The starting design is a 76-residue, three-helix minibinder against a WG repeat-containing protein from a Bacteroidota bacterium. Its first helix lies along a hydrophobic helix near the target's N-terminus. Its third spans that helix and a neighbouring lysine-rich patch of strands and loops, which the second also touches. Every structure and binding effect here is computed rather than measured.

Target sequence: MLNRSFILINFLLASLLSYSQAMQGPDNVFIGTIKTNGTVLDETNKVIGKFNSDGTVLGKKFIVIGFVANDGHIENEAHKTVGTYKSIDGTVYDAENKQIGLITPDGTVKNQNGEIIGYAKEILGRWAAAYFFFLF

Starting binder: SLESQEKFDALLEEFVEIFDNPSVSYERKIKVGKELLAAAKQMAKEDKKHEDLYIQLMFVIDVVIEENEAKLAAAQ

Folding the sequences together gives this model.
Amino acid sequence: MLNRSFILINFLLASLLSYSQAMQGPDNVFIGTIKTNGTVLDETNKVIGKFNSDGTVLGKKFIVIGFVANDGHIENEAHKTVGTYKSIDGTVYDAENKQIGLITPDGTVKNQNGEIIGYAKEILGRWAAAYFFFLF
Amino acid sequence: SLESQEKFDALLEEFVEIFDNPSVSYERKIKVGKELLAAAKQMAKEDKKHEDLYIQLMFVIDVVIEENEAKLAAAQ
């Protein structure tokens, strides 16, 4: 039974995890994936989080680490604002309403100085903002 | 505990049989998925040696639950 259970767990992981469009650091090195189902994978294809459809965000221990609303409002697990993503222009603001980043339409992620800090092509902007600036 | 392990093993067997079977209802997949998720959480606490494996499983079960909840809502 124990050996069979580990076989079945690994079967489910292999069946239900796959690569999608990758995220990269500023040097174009693969750093992980955010899948369209909201799962967040690290560079070793290990799941480290999940963006849920109700706005909750799970971290690597399968615990709530924050919230990302459809309007781009982002909170920590205590429901305190940590920042905002503005979909109209891709700008990212901290809790003090200071612009700290930009996500361009092609998925380039920039800090407040305009320096590229990563790439998140074809990933929801609010998820990319939460990933690069706030929750991960 | 032996009880937690036996419950987990039985639910895992059932989930594997049903998760990709189109003849099984969305409600059944959700119910078994939620029961397995709870059993996996308990095993992650009791069997720290394999905690990461149970947590990885919990994420994929949660994906299946959410997918089937969306399908159920769309069918109503």

Residues belong to the binder unless marked as the target's.

## Trial 1: Asp9→Glu, Asp52→Thr

Asp9 hydrogen-bonds to target Ser5, and Asp52 forms a salt bridge with target Lys46. This pair of mutations sharply weakens predicted affinity relative to the start. No reliable pose emerges, so either polar contact could be responsible.

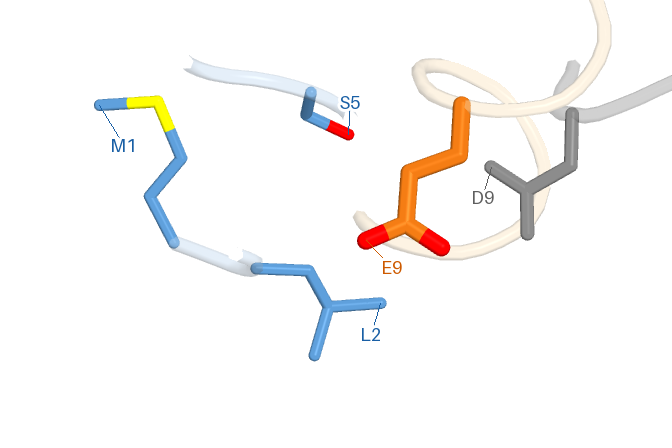
Asp9→Glu, with the old side chain gray, the new one orange, and target Met1, Leu2 and Ser5 blue. Only one of the repeated predictions is pictured each time, with dashes for its possible hydrogen bonds; the text follows the consensus of the predictions, so the two can differ.

## Trial 2: Glu51→Lys, Ile55→Val

On helix 3, Glu51 pairs with target Lys61 while Ile55 rests against it. After these mutations, the binder is expected to show a large loss in affinity. Neither new residue holds a contact, and the Asp52 salt bridge also goes. Charge repulsion and reduced packing may both contribute.

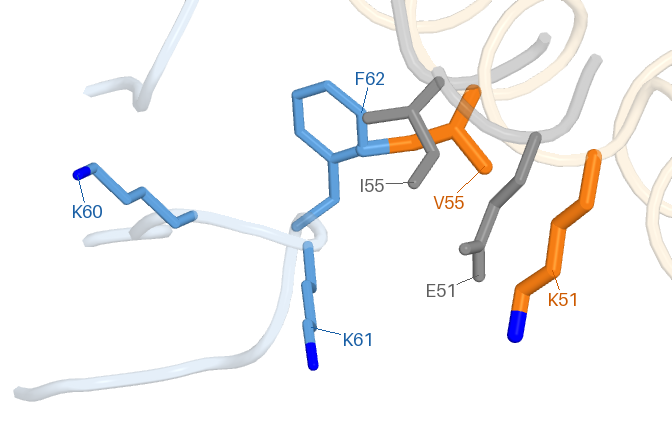
Glu51→Lys and Ile55→Val beside target Lys60, Lys61 and Phe62.

## Trial 3: Glu13→Arg, Leu36→Phe

Glu13 on helix 1 bridges to target Arg4 and touches target Leu8; Leu36 on helix 2 has no stable target contact. Grafting both mutations onto the starting design improves its modelled grip, making this the current lead. Neither new residue steadily touches the target, and some packing elsewhere is lost, so the contacts don't explain the gain.

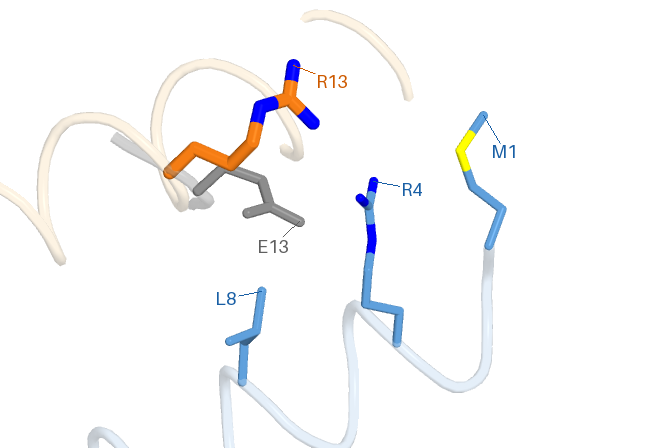
Glu13→Arg with target Met1, Arg4 and Leu8.

## Trial 4: Asp62→His

Asp62 on helix 3 forms a salt bridge with target Lys50 and leans on target Phe62. With histidine introduced, predicted affinity rises, and the mutation is kept. His62 packs against both residues and adds a hydrogen bond to target Asn52, while helix 1 regains some packing. A ring that both packs and hydrogen-bonds seems to outweigh the lost charge pair.

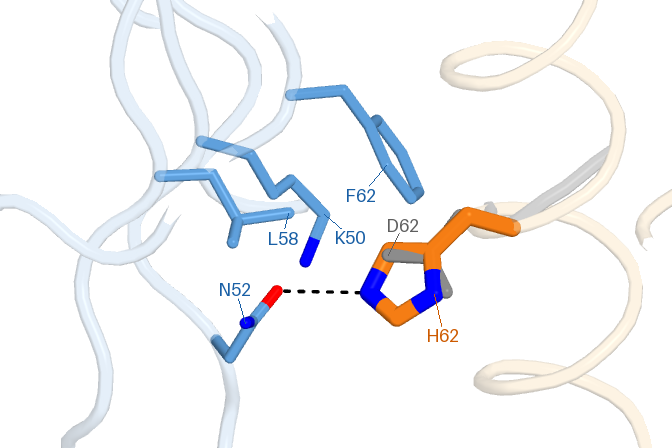
Asp62→His among target Lys50, Asn52, Leu58 and Phe62.

## Trial 5: Phe8→Ser, Glu51→Ile

Phe8 sits against target Ile9, and Glu51 pairs with target Lys61. Together, the mutations greatly weaken computed affinity against the current lead. The binder cannot be placed with confidence; losing both hydrophobic cover and a charge pair is a plausible cause.

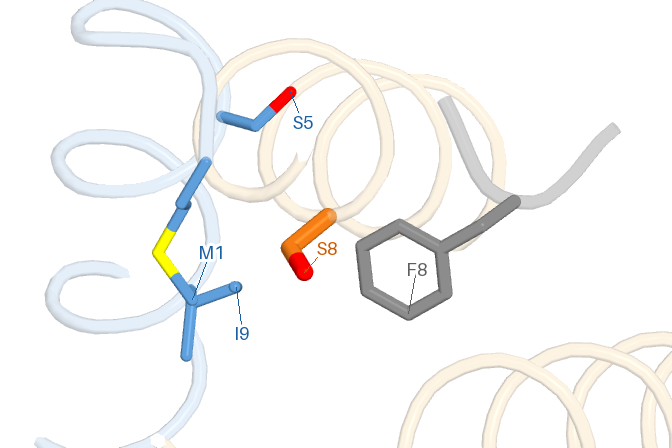
Phe8→Ser, overlaid on the earlier pose, with target Met1, Ser5 and Ile9.

## Trial 6: His50→Phe, Asp52→Glu

His50, in the loop before helix 3, contacts target Met1, while Asp52 now only grazes target Lys46. After both changes, predicted affinity drops far below the current lead's. With the pose uncertain, contacts offer no explanation.

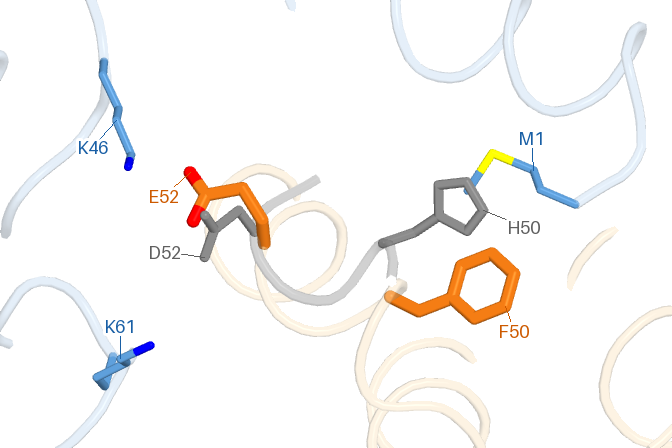
His50→Phe and Asp52→Glu, overlaid on the earlier pose, with target Met1, Lys46 and Lys61.

## Trial 7: Asp9→Tyr, Gln56→Thr

Asp9 bonds to target Ser5. Gln56 lies among target Leu13, Lys46 and Val47, hydrogen-bonding to that valine's backbone. Grafting these mutations onto the current lead loosens its modelled grip severely. There is no dependable pose, but threonine is probably too short for the backbone bond, and tyrosine may fit poorly.

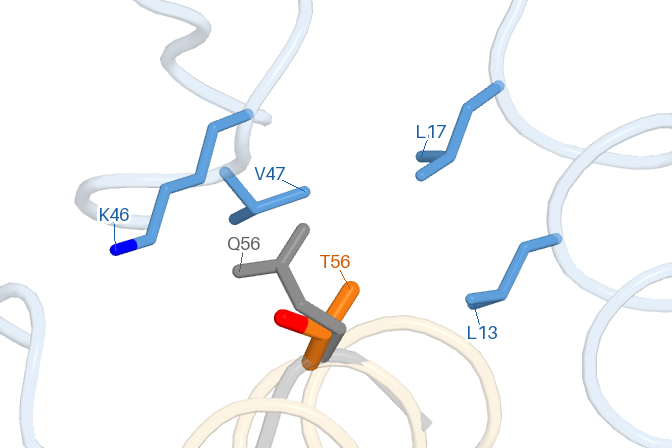
Gln56→Thr, overlaid on the earlier pose, with target Leu13, Lys46 and Val47.

## Trial 8: Phe36→Trp, Phe59→Ala

Phe36 brushes target Leu12, whereas Phe59 nestles among target Val47, Gly49, Lys50, Leu58 and Phe62. With both replaced, predicted affinity falls steeply. No clear pose remains. Removing the well-packed Phe59 ring is the likelier cause, though this trial doesn't isolate it.

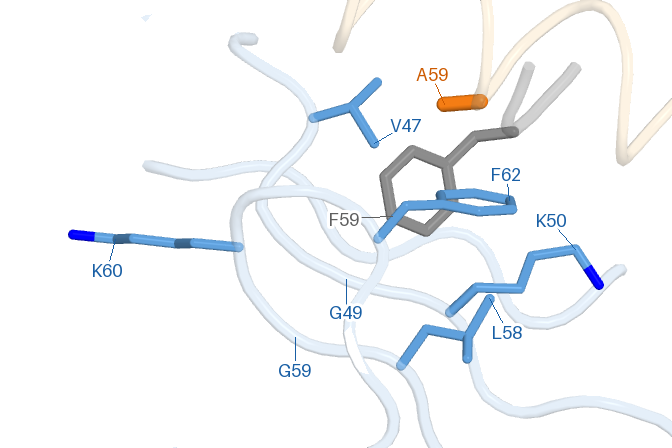
Phe59→Ala with target Val47, Gly49, Lys50, Leu58 and Phe62.

## Trial 9: Arg13→Thr, Glu66→Asp

Arg13 lies against the like-charged target Arg4. Glu66 bridges to target Lys50 and hydrogen-bonds to the side chain and backbone of target Ser53. The combination strongly weakens predicted affinity. Thr13 gains a hydrogen bond to target Arg4, and Asp66 keeps the salt bridge but loses the serine, suggesting that glutamate's extra reach matters.

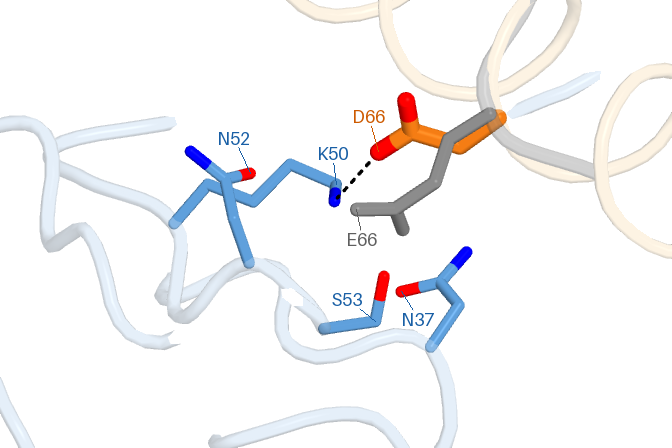
Glu66→Asp near target Asn37, Lys50, Asn52 and Ser53.

## Trial 10: Leu12→Ile, Gln56→Phe

The binder's Leu12 fits against target Ser5, Leu8 and Ile9, and Gln56 holds the backbone of target Val47. After these mutations, expected affinity is far below the current lead's. The pose is unresolved. Phenylalanine's side chain cannot make that hydrogen bond, and β-branched isoleucine may suit the helix less well.

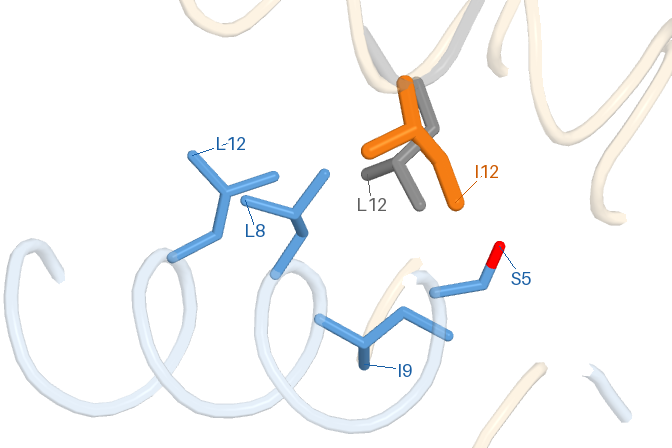
Leu12→Ile, overlaid on the earlier pose, with target Ser5, Leu8, Ile9 and Leu12.

## Trial 11: Phe19→Lys, Val63→Thr

Phe19 covers target Phe11, Leu12 and Leu16; Val63 touches target Lys50. Adding both mutations tightens the modelled grip, and this becomes the current lead. Lys19 retains contact with target Leu12, while Thr63 meets target Asn37 as well as Lys50. Threonine may suit those polar neighbours better, but neither mutation can be credited alone.

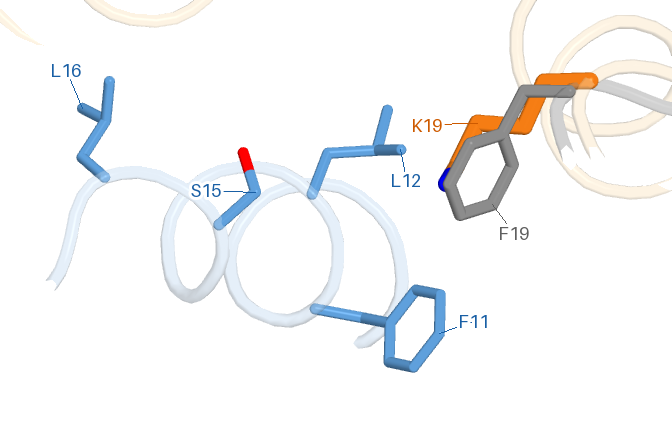
Phe19→Lys beside target Phe11, Leu12, Ser15 and Leu16.

## Trial 12: Phe59→Tyr

Phe59 occupies the patch around target Val47, Gly49 and Phe62. Adding a hydroxyl weakens predicted affinity. Tyr59 keeps the packing and even hydrogen-bonds to the backbone of target Gly59 and Phe62, so contacts alone don't explain the loss. Stripping water from the hydroxyl may cost more than those bonds return.

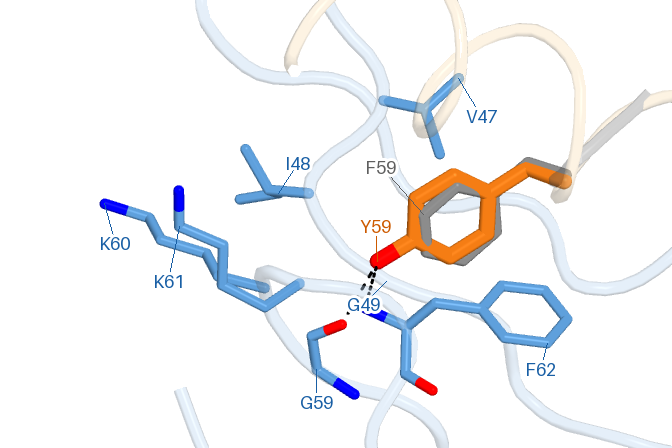
Phe59→Tyr with target Val47, Gly49, Gly59 and Phe62.

## Trial 13: Leu12→His, Ile55→Ala

Leu12 meets target Ser5, Leu8 and Ile9, and Ile55 meets target Lys61. After the two mutations, the binder shows a large computed loss in affinity. Ala55 still reaches the lysine, but His12 disengages, and Phe8, Asp9 and Val16 lose contacts too. A polar ring probably unsettles helix 1 on this greasy surface.

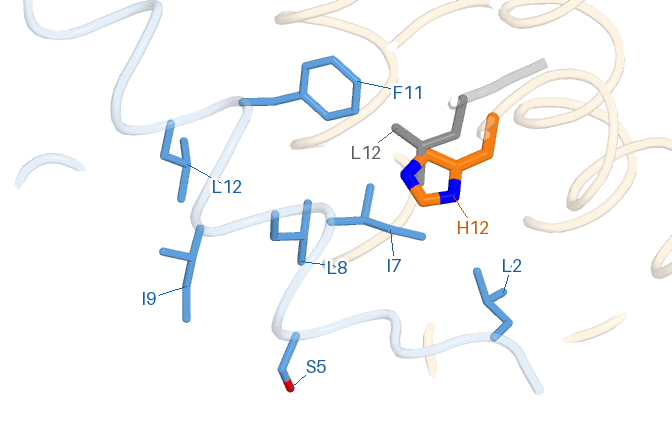
Leu12→His with target Ser5, Leu8, Ile9 and Leu12.

## Trial 14: Gln56→Val, Leu57→Ser

Gln56 bonds to the backbone of target Val47, and Leu57 packs against target Ile9 and Leu12. Putting these mutations into the current lead greatly loosens its predicted grip. The pose shifts: Val56 moves onto target Leu12, and Ser57 only skims the target helix. Losing the backbone bond and the leucine's bulk may let the binder slide.

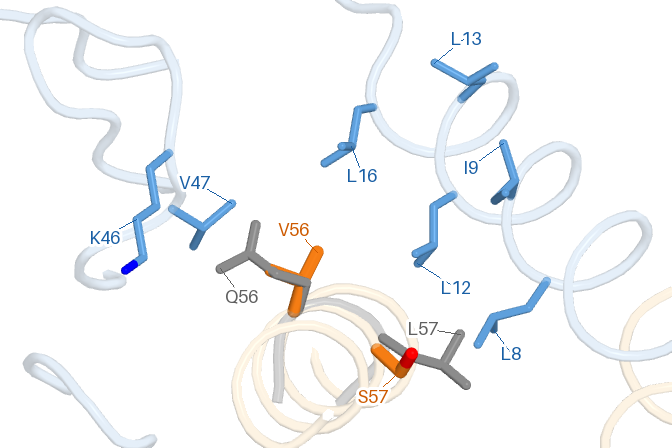
Gln56→Val and Leu57→Ser with target Ile9, Leu12, Lys46 and Val47.

## Trial 15: Asp9→Ile, Glu67→Ala

Asp9 hydrogen-bonds to target Ser5, while Glu67 scarcely reaches target Asn37. With these mutations introduced, modelled affinity falls sharply. Ile9 trades the hydrogen bond for contact with target Met1, and Ala67 has no steady partner. A need for that bond would fit all the Asp9 variants, although each carries a second mutation.

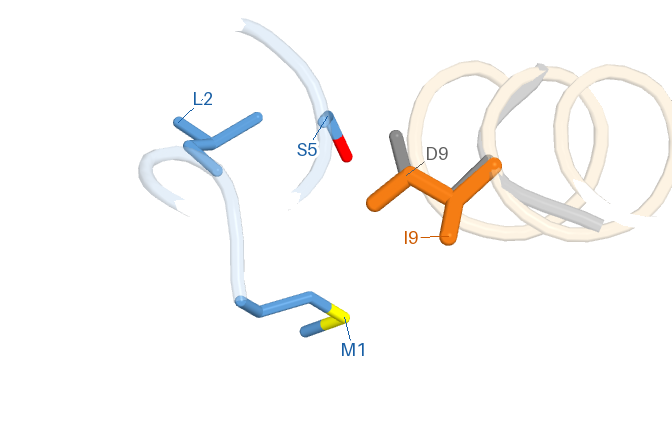
Asp9→Ile near target Met1, Leu2 and Ser5.

## Trial 16: Ile55→Ala, Leu57→Ala

Ile55 rests on target Lys61, and Leu57 on target Ile9 and Leu12. Trimming both weakens predicted affinity by a wide margin. Ala55 keeps its contact, but Ala57 loses hold and Val16 leaves the target helix. The leucine probably helps support this hydrophobic cluster.

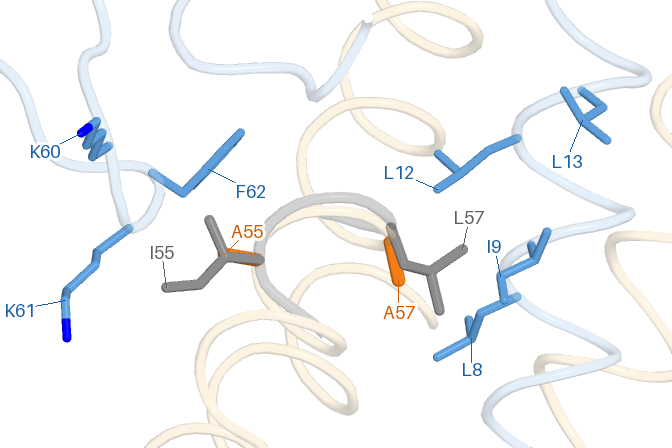
Ile55→Ala and Leu57→Ala with target Ile9, Leu12 and Lys61.

## Trial 17: Leu12→Ala, Glu67→Leu

Leu12 packs into the target helix, and Glu67 lightly touches target Asn37. After both mutations, the binder is expected to lose affinity relative to the current lead. It adopts a different pose, with Ala12 on target Leu12 and Leu67 on target Glu122, Ile123 and Leu124. Relocating hydrophobic bulk may encourage this alternative fit.

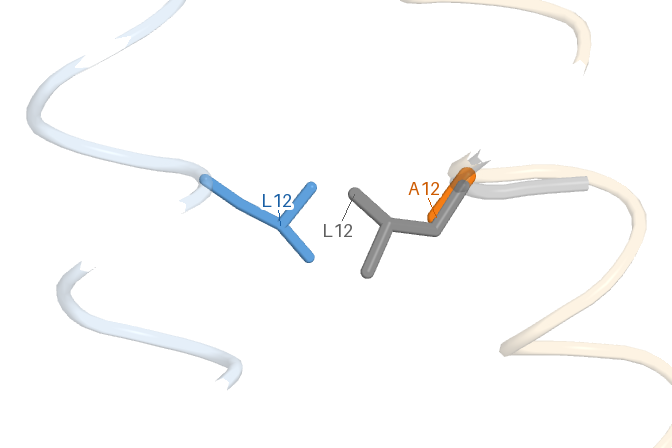
Leu12→Ala beside target Leu12, with the old binder overlaid on the new pose.

## Trial 18: Val16→Ile, Gln56→Ile

Val16 touches target Leu8 and Leu12, and Gln56 engages target Lys46 and Val47. Grafting in both isoleucines greatly loosens the computed grip. Ile16 keeps the same partners, while Ile56 turns to target Leu13 and gives up the backbone hydrogen bond, the likelier source of the loss.

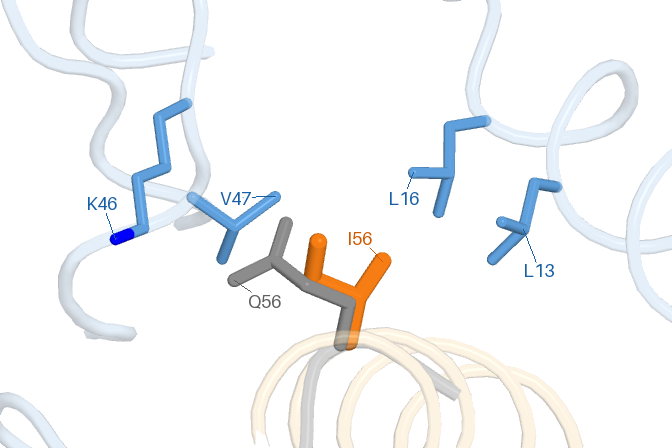
Gln56→Ile with target Leu13, Leu16, Lys46 and Val47.

## The final design

The best design carries Glu13→Arg, Phe19→Lys, Leu36→Phe, Asp62→His and Val63→Thr. It is predicted to bind far better than the start, with a confidently modelled interface.

Final sequence: SLESQEKFDALLREFVEIKDNPSVSYERKIKVGKEFLAAAKQMAKEDKKHEDLYIQLMFVIHTVIEENEAKLAAAQ

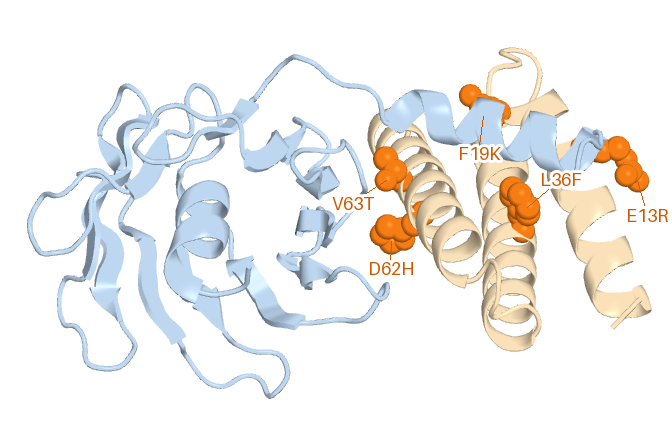
The final complex, with the target pale blue, the binder pale orange and the mutated side chains as orange spheres.

## What this target wants

Along the target's N-terminal helix, the predictions favor substantial hydrophobic side chains, notably binder Phe8, Leu12 and Leu57, with Asp9 bonding to target Ser5. Position 19 can accept lysine.

On the strands and loops, they favor phenylalanine over tyrosine at 59 and histidine over aspartate at 62, the only preferences isolated by single mutations. Paired mutations point to polar side chains of suitable reach: Gln56 for the backbone of target Val47, Glu66 for target Lys50 and Ser53, and possibly Thr63 beside target Asn37. They also support keeping Glu51, Asp52 and Ile55 near the target's lysines.

The predictions argue against shrinking the hydrophobic anchors, making them polar, or replacing Gln56 and Glu66 with residues that cannot reach their hydrogen-bond partners.